Learning a binder's interface one substitution at a time

The target is the homeodomain phBC6A51-type domain-containing protein from a Chloroflexota bacterium; the sequence shown may be only one domain of it.

Target sequence: MSRNEPVFQENLSDRQVVALPHVAAAATNAEGARAADISLATLKRWRQDPAFREELRRMRQETADLAHAELNGLALKGTAALAELLEDPNPRIRTQAVRLALGLGIKVGQEKANQRRINQLQKALTLLKYVK
Starting binder, the first best design so far: SLNKKMKQAAEGIFLLNPYATLEELGVEDQSEYLLEEQDFFEDSGLEDEFDAIFSGPNDDEPDSDEEFSRKIERLQKIQDKILDFLRELHEARQ

Modelled complex:
């Protein structure tokens, strides 16, 4: 990932700029304040500053995009494991793989979203067979 | 091992439902919800329960139909709790 210079750095103090990566990576305010070597009270005050809040939101979105990519990779690994189970020589394992996919993948009240996800998984499975 | 493959398959299917729910709710900034969901999954004991479903001494022998049905039911309950958490979090933030 290329180094990303914040567009709004001129509205942030040097201390805020240094703290941002640490706060953005932390799961809690307390953890972020500790990682950035600032008090929790200071961090809470800075989170009310519109410039700091907006840049923090932007950095967290970038982190979440990376986490989404990792989760999608795990989903593809899961799809590959399911494909192996569906072709297992033991018919009881094949039946259980079908039951797992139907029992977890299709739920009442989520039909439209699940259909889009099923389509995405089928496309991803095709790509995995091609790339392998 | 069979348990490992079943766990990986379940995990893959399992991880897709939160994205579908967030899309249906119209959430534009999914990052905070997914981070909160991960914390909830870990802190509520659901991760431990998920891992326990696939922990067993015999990795290569399929479950009986009754045992497998109970695993499916347990997984569905974990799914429901995660999805309910996301809906409740969204309602609280409106």
């Amino acid at each position: 990932m290329s180094r990303n210079e914040p567009v709004f750095q001129e509205n942030l103090s040097d201390r805020q700029v240094v703290a941002l990566p640490h706060v953005a990576a932390a799961a809690t305010n307390a953890e972020g304040a500790r990682a950035a070597d600032i008090s929790l009270a200071t961090l809470k005050r800075w989170r009310q500053d519109p410039a700091f809040r907006e840049e923090l939101r932007r950095m967290r979105q970038e982190t979440a995009d990376l986490a989404h990519a990792e989760l999608n990779g795990l989903a593809l690994k899961g799809t590959a494991a399911l494909a192996e189970l569906l072709e297992d020589p033991n018919p009881r394992i094949r039946t259980q793989a079908v039951r797992l996919a139907l029992g977890l993948g299709i739920k009442v009240g989520q039909e439209k979203a699940n259909q889009r996800r099923i389509n995405q998984l089928q496309k991803a499975l095709t790509l995995l067979k091609y790339v392998k | 091992s069979l348990n490992k493959k079943m766990k990986q398959a379940a995990e893959g299917i399992f991880l897709l439902n939160p994205y579908a729910t967030l899309e249906e709710l119209g959430v534009e900034d999914q990052s905070e919800y997914l981070l909160e969901e991960q914390d909830f999954f870990e802190d509520s004991g659901l991760e431990d329960e998920f891992d326990a479903i696939f922990s067993g001494p015999n990795d290569d022998e399929p479950d009986s139909d009754e045992e497998f049905s109970r695993k499916i039911e347990r997984l569905q309950k974990i799914q429901d709790k995660i999805l309910d958490f996301l809906r409740e979090l969204h309602e609280a933030r409106q």

Every structure and every effect on binding described here was computed, by a structure prediction model scoring the interface, and none was measured.

1. The first trial makes two substitutions in the binder: Leu2 to Ile, near the start of helix 1, and Arg87 to Lys, in helix 4. Leu2 packs against the target's Ile93, while Arg87 only grazes the target's Gln110. The calculation neither favors nor disfavors the pair, so the starting design stays the best. Ile2 still packs on Ile93, Lys87 makes no lasting contact, and the binder's Ile13 loses its touch on the target's Ala101. Leucine and isoleucine are both greasy and alike in size, which probably explains the small effect at position 2.

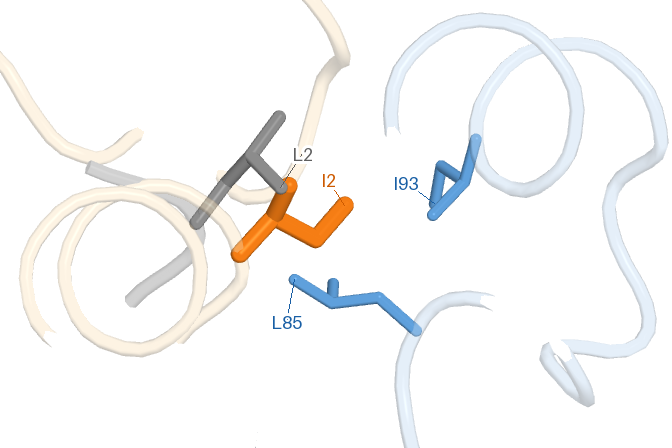
Close-up of Leu2 to Ile, with the old side chain in gray, the new one in orange, and the target's Leu85 and Ile93 in blue. In every panel, a dashed line is a polar contact in that particular model; the text goes by what most predictions agree on, which may be fewer bonds.

2. Next comes Tyr19 to Phe, in helix 1 of the starting design. Tyr19 lies lightly against the target's His68 and Asn72. The substitution is predicted to be harmless, with no real change, and it is not carried forward. Phe19 packs on His68. Phenylalanine keeps the aromatic ring and drops only the hydroxyl, so the ring is likely the part that matters more.

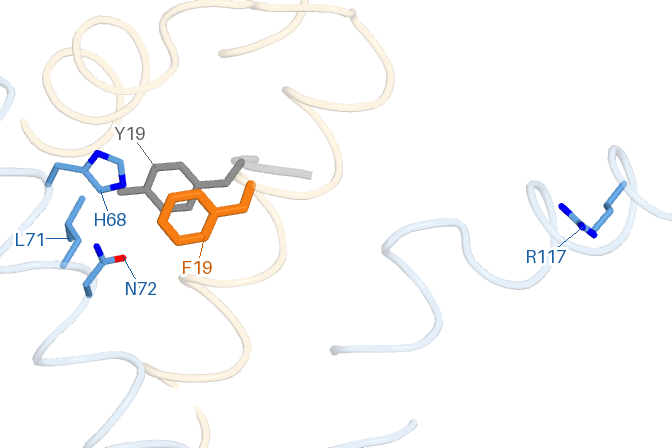
Close-up of Tyr19 to Phe, with the target's His68, Leu71, Asn72 and Arg117.

3. The same residue is now changed differently: Tyr19 to Thr, again from the starting design, with the same light contacts to His68 and Asn72 at stake. This one is strongly disfavored by the calculation, and the best design so far stands. The model cannot place the variant reliably, so there are no new contacts to read. Threonine is small and has no ring, which fits the idea that an aromatic side chain is needed here.

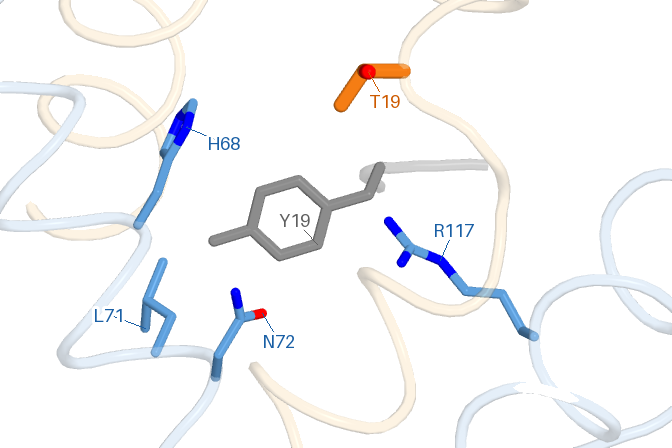
Close-up of Tyr19 to Thr, the variant laid onto the earlier design's pose, with the target's His68, Leu71, Asn72 and Arg117.

4. Trial 4 turns to another helix 1 residue, with Leu16 to Ala. In the starting design, Leu16 packs on the target's Ala75 and Leu121. The substitution is predicted to be very harmful, and the starting design remains the best. Again the predicted placement is too uncertain to give contacts. Alanine is greasy but much smaller, so lost bulk is a reasonable suspect.

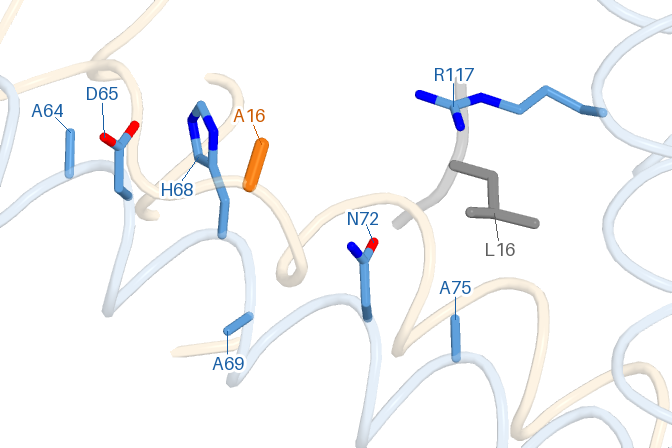
Close-up of Leu16 to Ala, the variant laid onto the earlier design's pose, with the target's Ala64, Asp65, His68, Ala69, Asn72, Ala75 and Arg117.

5. Here two substitutions arrive together: Leu16 to Lys in helix 1 and Leu34 to Ile in helix 2. Leu16 packs on the target's Ala75 and Leu121, and Leu34 packs on its His68. Together they are strongly disfavored, and nothing is carried forward. The model offers no dependable pose. Lysine puts a positive charge where a greasy side chain was, but this trial alone cannot say which substitution does the damage.

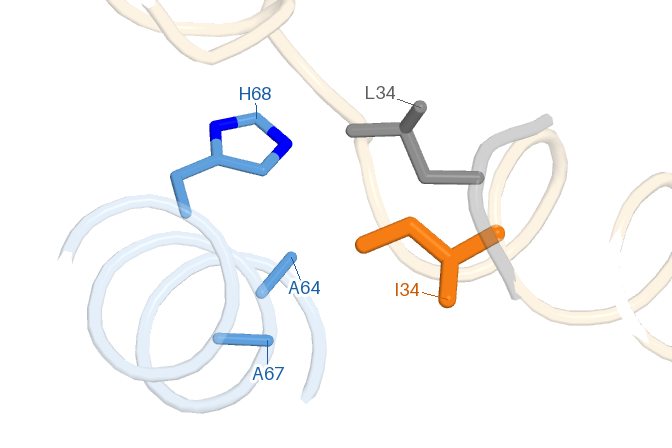
Close-up of Leu34 to Ile, the variant laid onto the earlier design's pose, with the target's Ala64, Ala67 and His68.

6. Trial 6 separates the pair by making only Leu16 to Lys in the starting design. The contacts at risk are those with Ala75 and Leu121 of the target. The calculation disfavors it heavily, and the best design so far is unchanged. No trustworthy pose comes back, but Lys16 is evidently enough to spoil the prediction without any help from position 34. A charged side chain probably suits this greasy contact poorly. Ile34 remains unjudged.

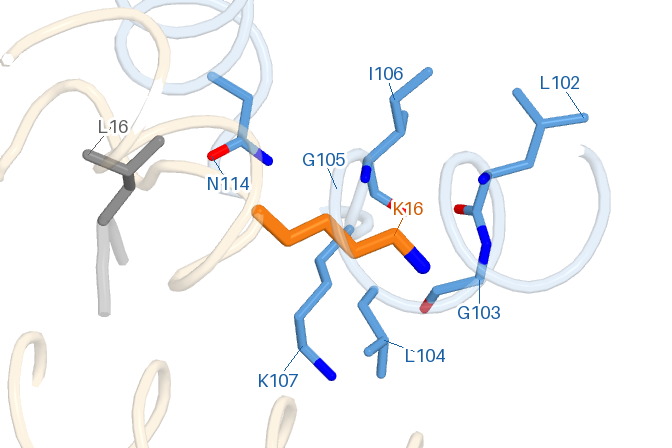
Close-up of Leu16 to Lys, the variant laid onto the earlier design's pose, with the target's Leu102, Gly103, Leu104, Gly105, Ile106, Lys107 and Asn114.

7. Two helix 1 substitutions follow: Leu16 to Ile and Glu24 to Asp. Leu16 has the packing already described, and Glu24 just brushes the target's Gln110 and Ala113. The combination is predicted to be very harmful, so the starting design is kept. With no reliable pose, the contacts do not explain the result. Isoleucine is about as large and greasy as leucine, so bulk and greasiness alone may not satisfy position 16, but the change at Glu24 could also be responsible.

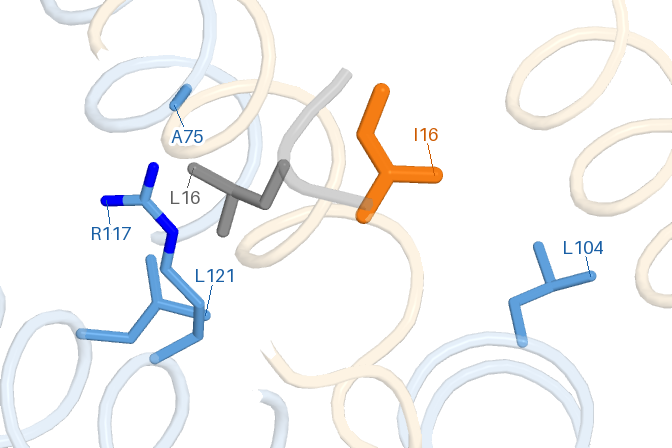
Close-up of Leu16 to Ile, the variant laid onto the earlier design's pose, with the target's Ala75, Leu104, Arg117 and Leu121.

8. This trial joins Met6 to Glu, in helix 1, with Phe68 to Leu, in helix 4. Met6 packs on the target's Leu85 and Gln96; Phe68 packs on Gln96, Arg99 and Leu100. Both therefore touch Gln96. The calculation strongly disfavors the double variant, and the best design so far holds. Its pose is not dependable. One substitution brings a negative charge to a greasy contact and the other removes an aromatic ring; either could be to blame, or both.

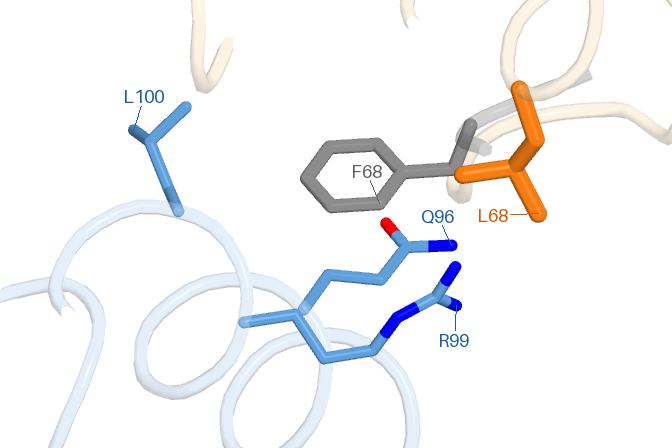
Close-up of Phe68 to Leu, the variant laid onto the earlier design's pose, with the target's Gln96, Arg99 and Leu100.

9. Attention moves to a binder loop, with Asp29 to Asn. Asp29 makes only faint contact with the target's Arg57 and Gln61. The substitution is favored by the calculation, a plain improvement, and the variant becomes the best design so far. Yet Asn29 shows no lasting contact with the target in this model. The side chain has lost its negative charge, but the contacts do not explain why that should help.

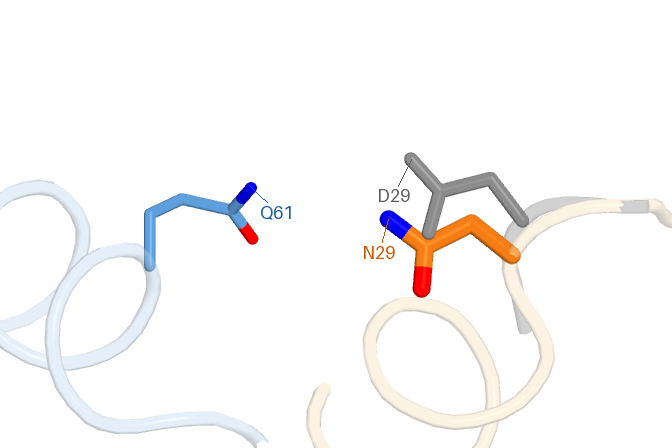
Close-up of Asp29 to Asn, the old binder laid onto the new pose, with the target's Gln61.

10. Starting now from the design with Asn29, the trial makes Asp39 to Pro in helix 2. Asp39 forms salt bridges with two target arginines, Arg47 and Arg60. The substitution is predicted to be very harmful and is dropped. No firm pose is available for the variant. Proline carries no charge, so losing the attraction to those arginines is a likely part of the problem.

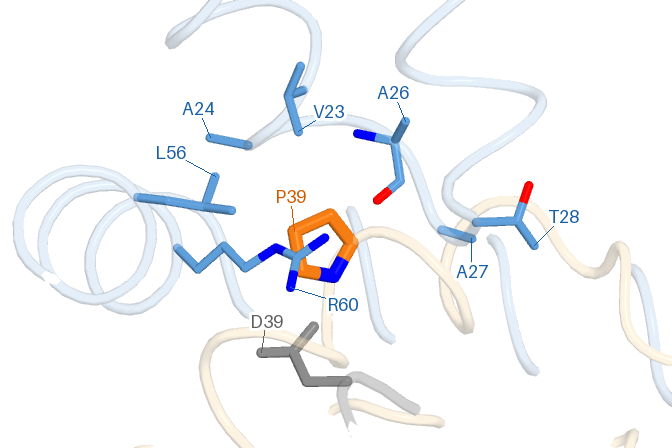
Close-up of Asp39 to Pro, the variant laid onto the earlier design's pose, with the target's Val23, Ala24, Ala26, Ala27, Thr28, Leu56 and Arg60.

11. Two helix 4 substitutions are made together: Gln76 to His and Arg87 to Met. The side chain of Gln76 hydrogen-bonds to the backbone of the target's Gly103 and packs on that residue; Arg87 has no steady contact. The pair is strongly disfavored, leaving the Asn29 design in place. His76 keeps the hydrogen bond to Gly103 and packs on Lys107, while Met87 touches nothing steadily. The whole pose shifts: the binder's Ala92 and Arg93 gain hydrogen bonds to the target's Ala26, Asn29 and Arg47, and the binder's Leu16 loses Ala75. These contacts do not settle which substitution is at fault.

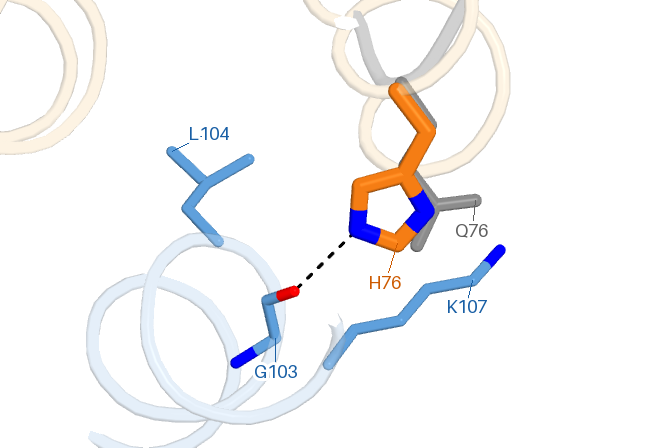
Close-up of Gln76 to His, the old binder laid onto the new pose, with the target's Gly103, Leu104 and Lys107.

12. Tyr19 to Phe returns, this time on the design with Asn29. In this model Tyr19 hydrogen-bonds to the target's His68 and Asn72 and packs on Arg117, so there is more to lose than before. Even so, the prediction barely moves, and the best design so far stays as it was. Phe19 packs on His68, and the binder's Ser31 gains packing on the target's Ala64. Keeping the aromatic ring seems to make up for the lost polar contacts.

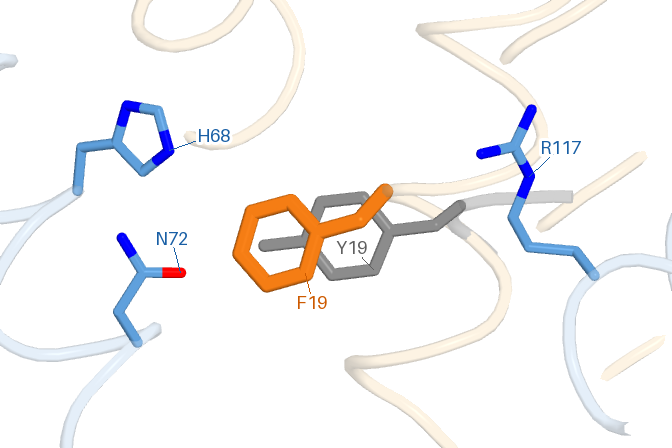
Close-up of Tyr19 to Phe, with the target's His68, Asn72 and Arg117.

13. The next substitution is Thr21 to Ser in helix 1. In the best design so far, Thr21 has no steady contact with the target. The calculation nonetheless disfavors the change strongly, and it goes no further. The variant cannot be placed with confidence. Serine keeps the hydroxyl and is only slightly smaller, so neither the chemistry nor the contacts account for so large an effect.

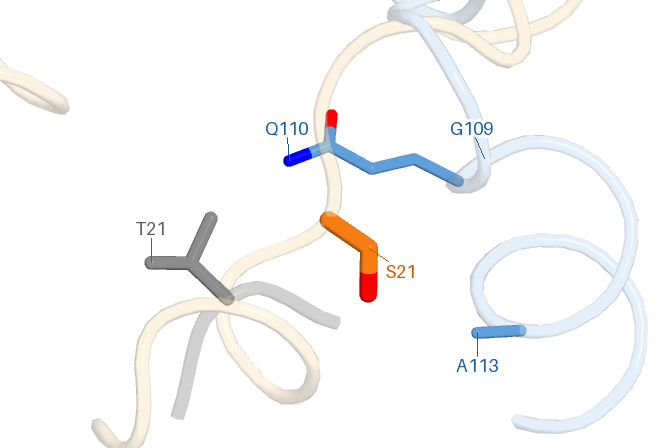
Close-up of Thr21 to Ser, the variant laid onto the earlier design's pose, with the target's Gly109, Gln110 and Ala113.

14. Trial 14 combines Pro18 to Ala in helix 1 with Glu42 to Gln in helix 2. Pro18 has no steady contact. Glu42 packs on the target's Asn29, hydrogen-bonds to that residue's backbone, and forms a salt bridge with Arg47. The pair is favored, a plain gain, and both substitutions are carried forward. Ala18 still touches nothing steadily. Gln42 packs on Asn29 and Arg47 and hydrogen-bonds to Arg47 and Arg60, while the binder's Leu16 loses its contact with Ala75. Glutamine is uncharged but still polar, which may be enough for this spot, though the gain cannot be assigned to either substitution.

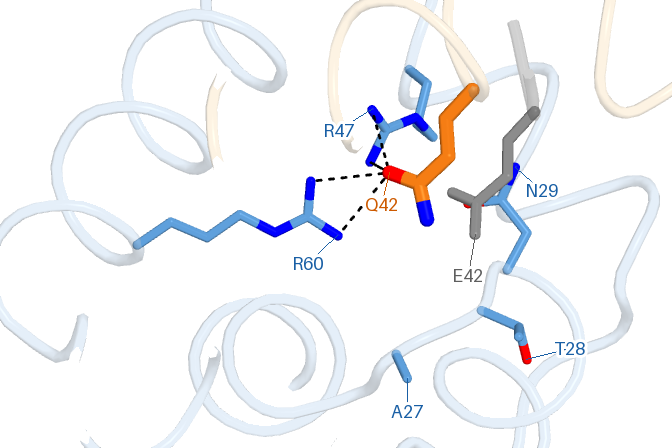
Close-up of Glu42 to Gln, with the target's Ala27, Thr28, Asn29, Arg47 and Arg60.

15. On this new best design, Leu15 becomes Ile in helix 1. Leu15 packs on the target's Leu71, Leu74 and Ala75. The swap is predicted to be harmless, with no meaningful change, and the best design so far keeps its leucine. Ile15 packs on the same three residues. Elsewhere, the binder's Leu34 gains Leu71, Gln38 gains Ala27, and Asp65 gains a salt bridge with Arg92. Similar size and greasiness probably make the two side chains interchangeable here.

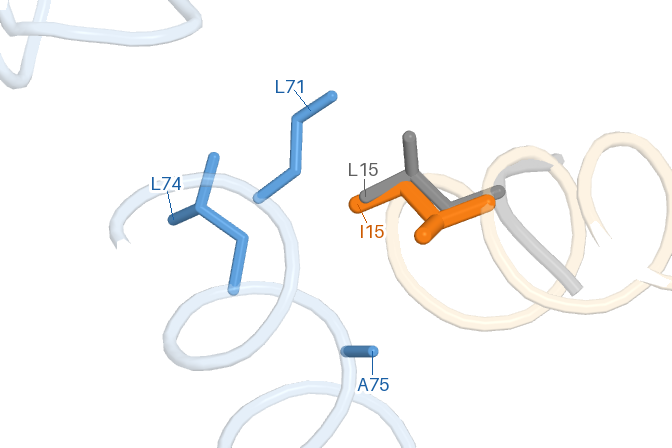
Close-up of Leu15 to Ile, with the target's Leu71, Leu74 and Ala75.

16. Tyr19 to Phe appears once more, now paired with Asp59 to Glu in a loop. Tyr19 hydrogen-bonds to the target's His68 and Asn72 and packs on His68; Asp59 has no steady contact. Together they are predicted to be helpful, a plain improvement, and the double variant becomes the best design so far. Phe19 packs on Leu71 and Asn72, and Glu59 still touches nothing steadily. Phenylalanine suits greasy Leu71, but the same substitution made no difference alone on two earlier designs, so the source of the gain stays open.

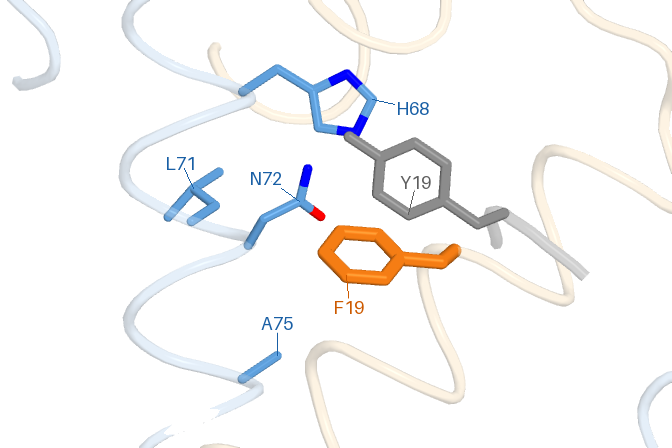
Close-up of Tyr19 to Phe, with the target's His68, Leu71, Asn72 and Ala75.

17. Two more substitutions are made together: Ile13 to Leu in helix 1 and Asn29 to Ser in the loop. Ile13 packs on the target's Leu100, Ala101 and Leu104. The binder's Asn29 now hydrogen-bonds to the target's Gln61. The calculation disfavors the pair, plainly though not drastically, and neither is kept. Leu13 holds Leu100 and Leu104 but exchanges Ala101 for Ile106, and Ser29 has no steady contact. New contacts by the binder's Asp39, Gln42 and Glu47 do not rescue the prediction. Losing the hydrogen bond to Gln61 may contribute, but position 13 changed too.

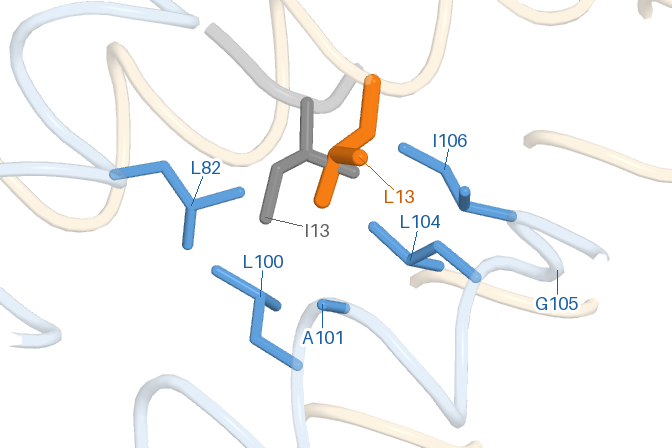
Close-up of Ile13 to Leu, with the target's Leu82, Leu100, Ala101, Leu104, Gly105 and Ile106.

18. The loop residue Pro62 is changed to Glu. Pro62 packs on the target's Arg92 and Ile93. The calculation is indifferent, so the best design so far retains its proline. Glu62 forms a salt bridge with Arg92. The attraction between opposite charges probably offsets the lost packing.

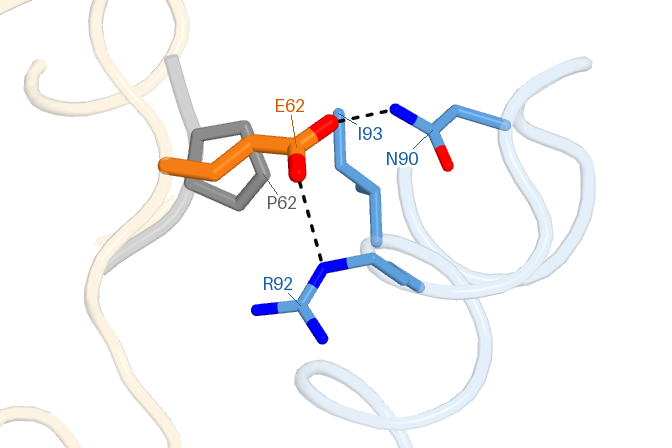
Close-up of Pro62 to Glu, the old binder laid onto the new pose, with the target's Asn90, Arg92 and Ile93.

19. In helix 4, Gln79 becomes Arg. The side chain of Gln79 hydrogen-bonds to the backbone of the target's Leu104. The substitution is predicted to be harmless but brings no advantage, and glutamine stays. Arg79 hydrogen-bonds to the backbones of both Gly103 and Leu104, and the binder's Glu23 gains packing on Gly109. Both side chains are polar and long, which likely explains why either is tolerated.

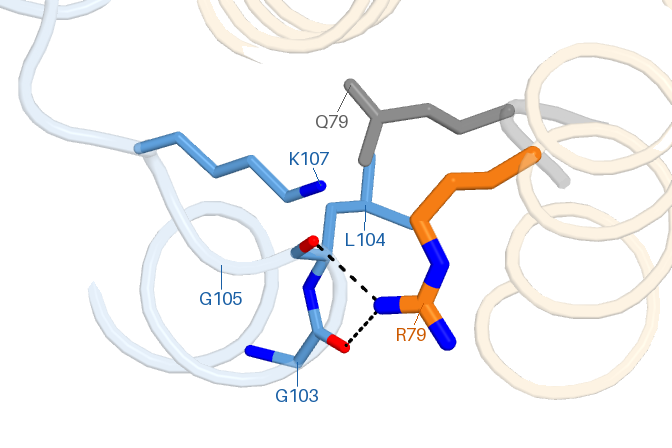
Close-up of Gln79 to Arg, with the target's Gly103, Leu104, Gly105 and Lys107.

The best design overall is the one from trial 16. It carries Pro18 to Ala, Tyr19 to Phe, Asp29 to Asn, Glu42 to Gln and Asp59 to Glu, and the calculation favors it by a large margin over the starting binder.

Final binder: SLNKKMKQAAEGIFLLNAFATLEELGVENQSEYLLEEQDFFQDSGLEDEFDAIFSGPNEDEPDSDEEFSRKIERLQKIQDKILDFLRELHEARQ

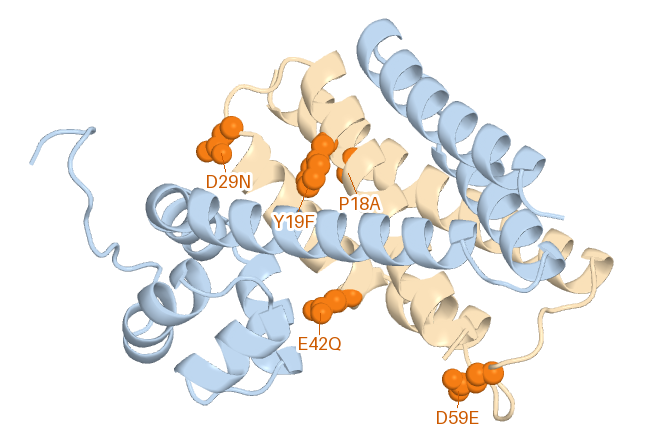
The whole final complex, with the target in pale blue, the binder in pale orange, and the side chains that differ from the start as orange spheres.

What this target wants from a binder

The predictions favor a greasy helix 1. In the final model, Leu2, Met6, Ala9, Ala10, Ile13, Phe14 and Leu15 line up against target residues such as Leu85, Ile93, Leu100 and Leu104. Similar greasy side chains can be exchanged at position 15, and apparently at position 2. Position 16 is stricter: alanine and lysine are each strongly disfavored there, and isoleucine fails in company with another change. Leu16 has no listed contact in the final model, so its importance is not fully explained. Position 19 favors an aromatic ring; tyrosine and phenylalanine both serve, and threonine does not.

Helix 4 adds Phe68, Ile72 and Leu75 as greasy contacts, while the side chains of Gln76 and Gln79 reach the target's backbone at Gly103 and Leu104. Arginine also works at position 79.

The target's arginines call for acidic or polar partners. Asp39 pairs with Arg47 and Arg60, and Asp65 with Arg92 and Arg99. Replacing Asp39 with proline is strongly disfavored, although proline also tends to disrupt helices, so that trial does not isolate the charge. Glutamine is acceptable at position 42, and position 62 tolerates either proline or glutamate. In the loop, asparagine is favored over aspartate at position 29.

The predictions advise against charge or lost bulk at position 16 and against losing the ring at position 19. They also urge caution at Thr21, where even serine is strongly disfavored for no visible reason. Changes at Met6, Phe68, Gln76 and Ile13 were tried only in pairs, so their individual effects remain open.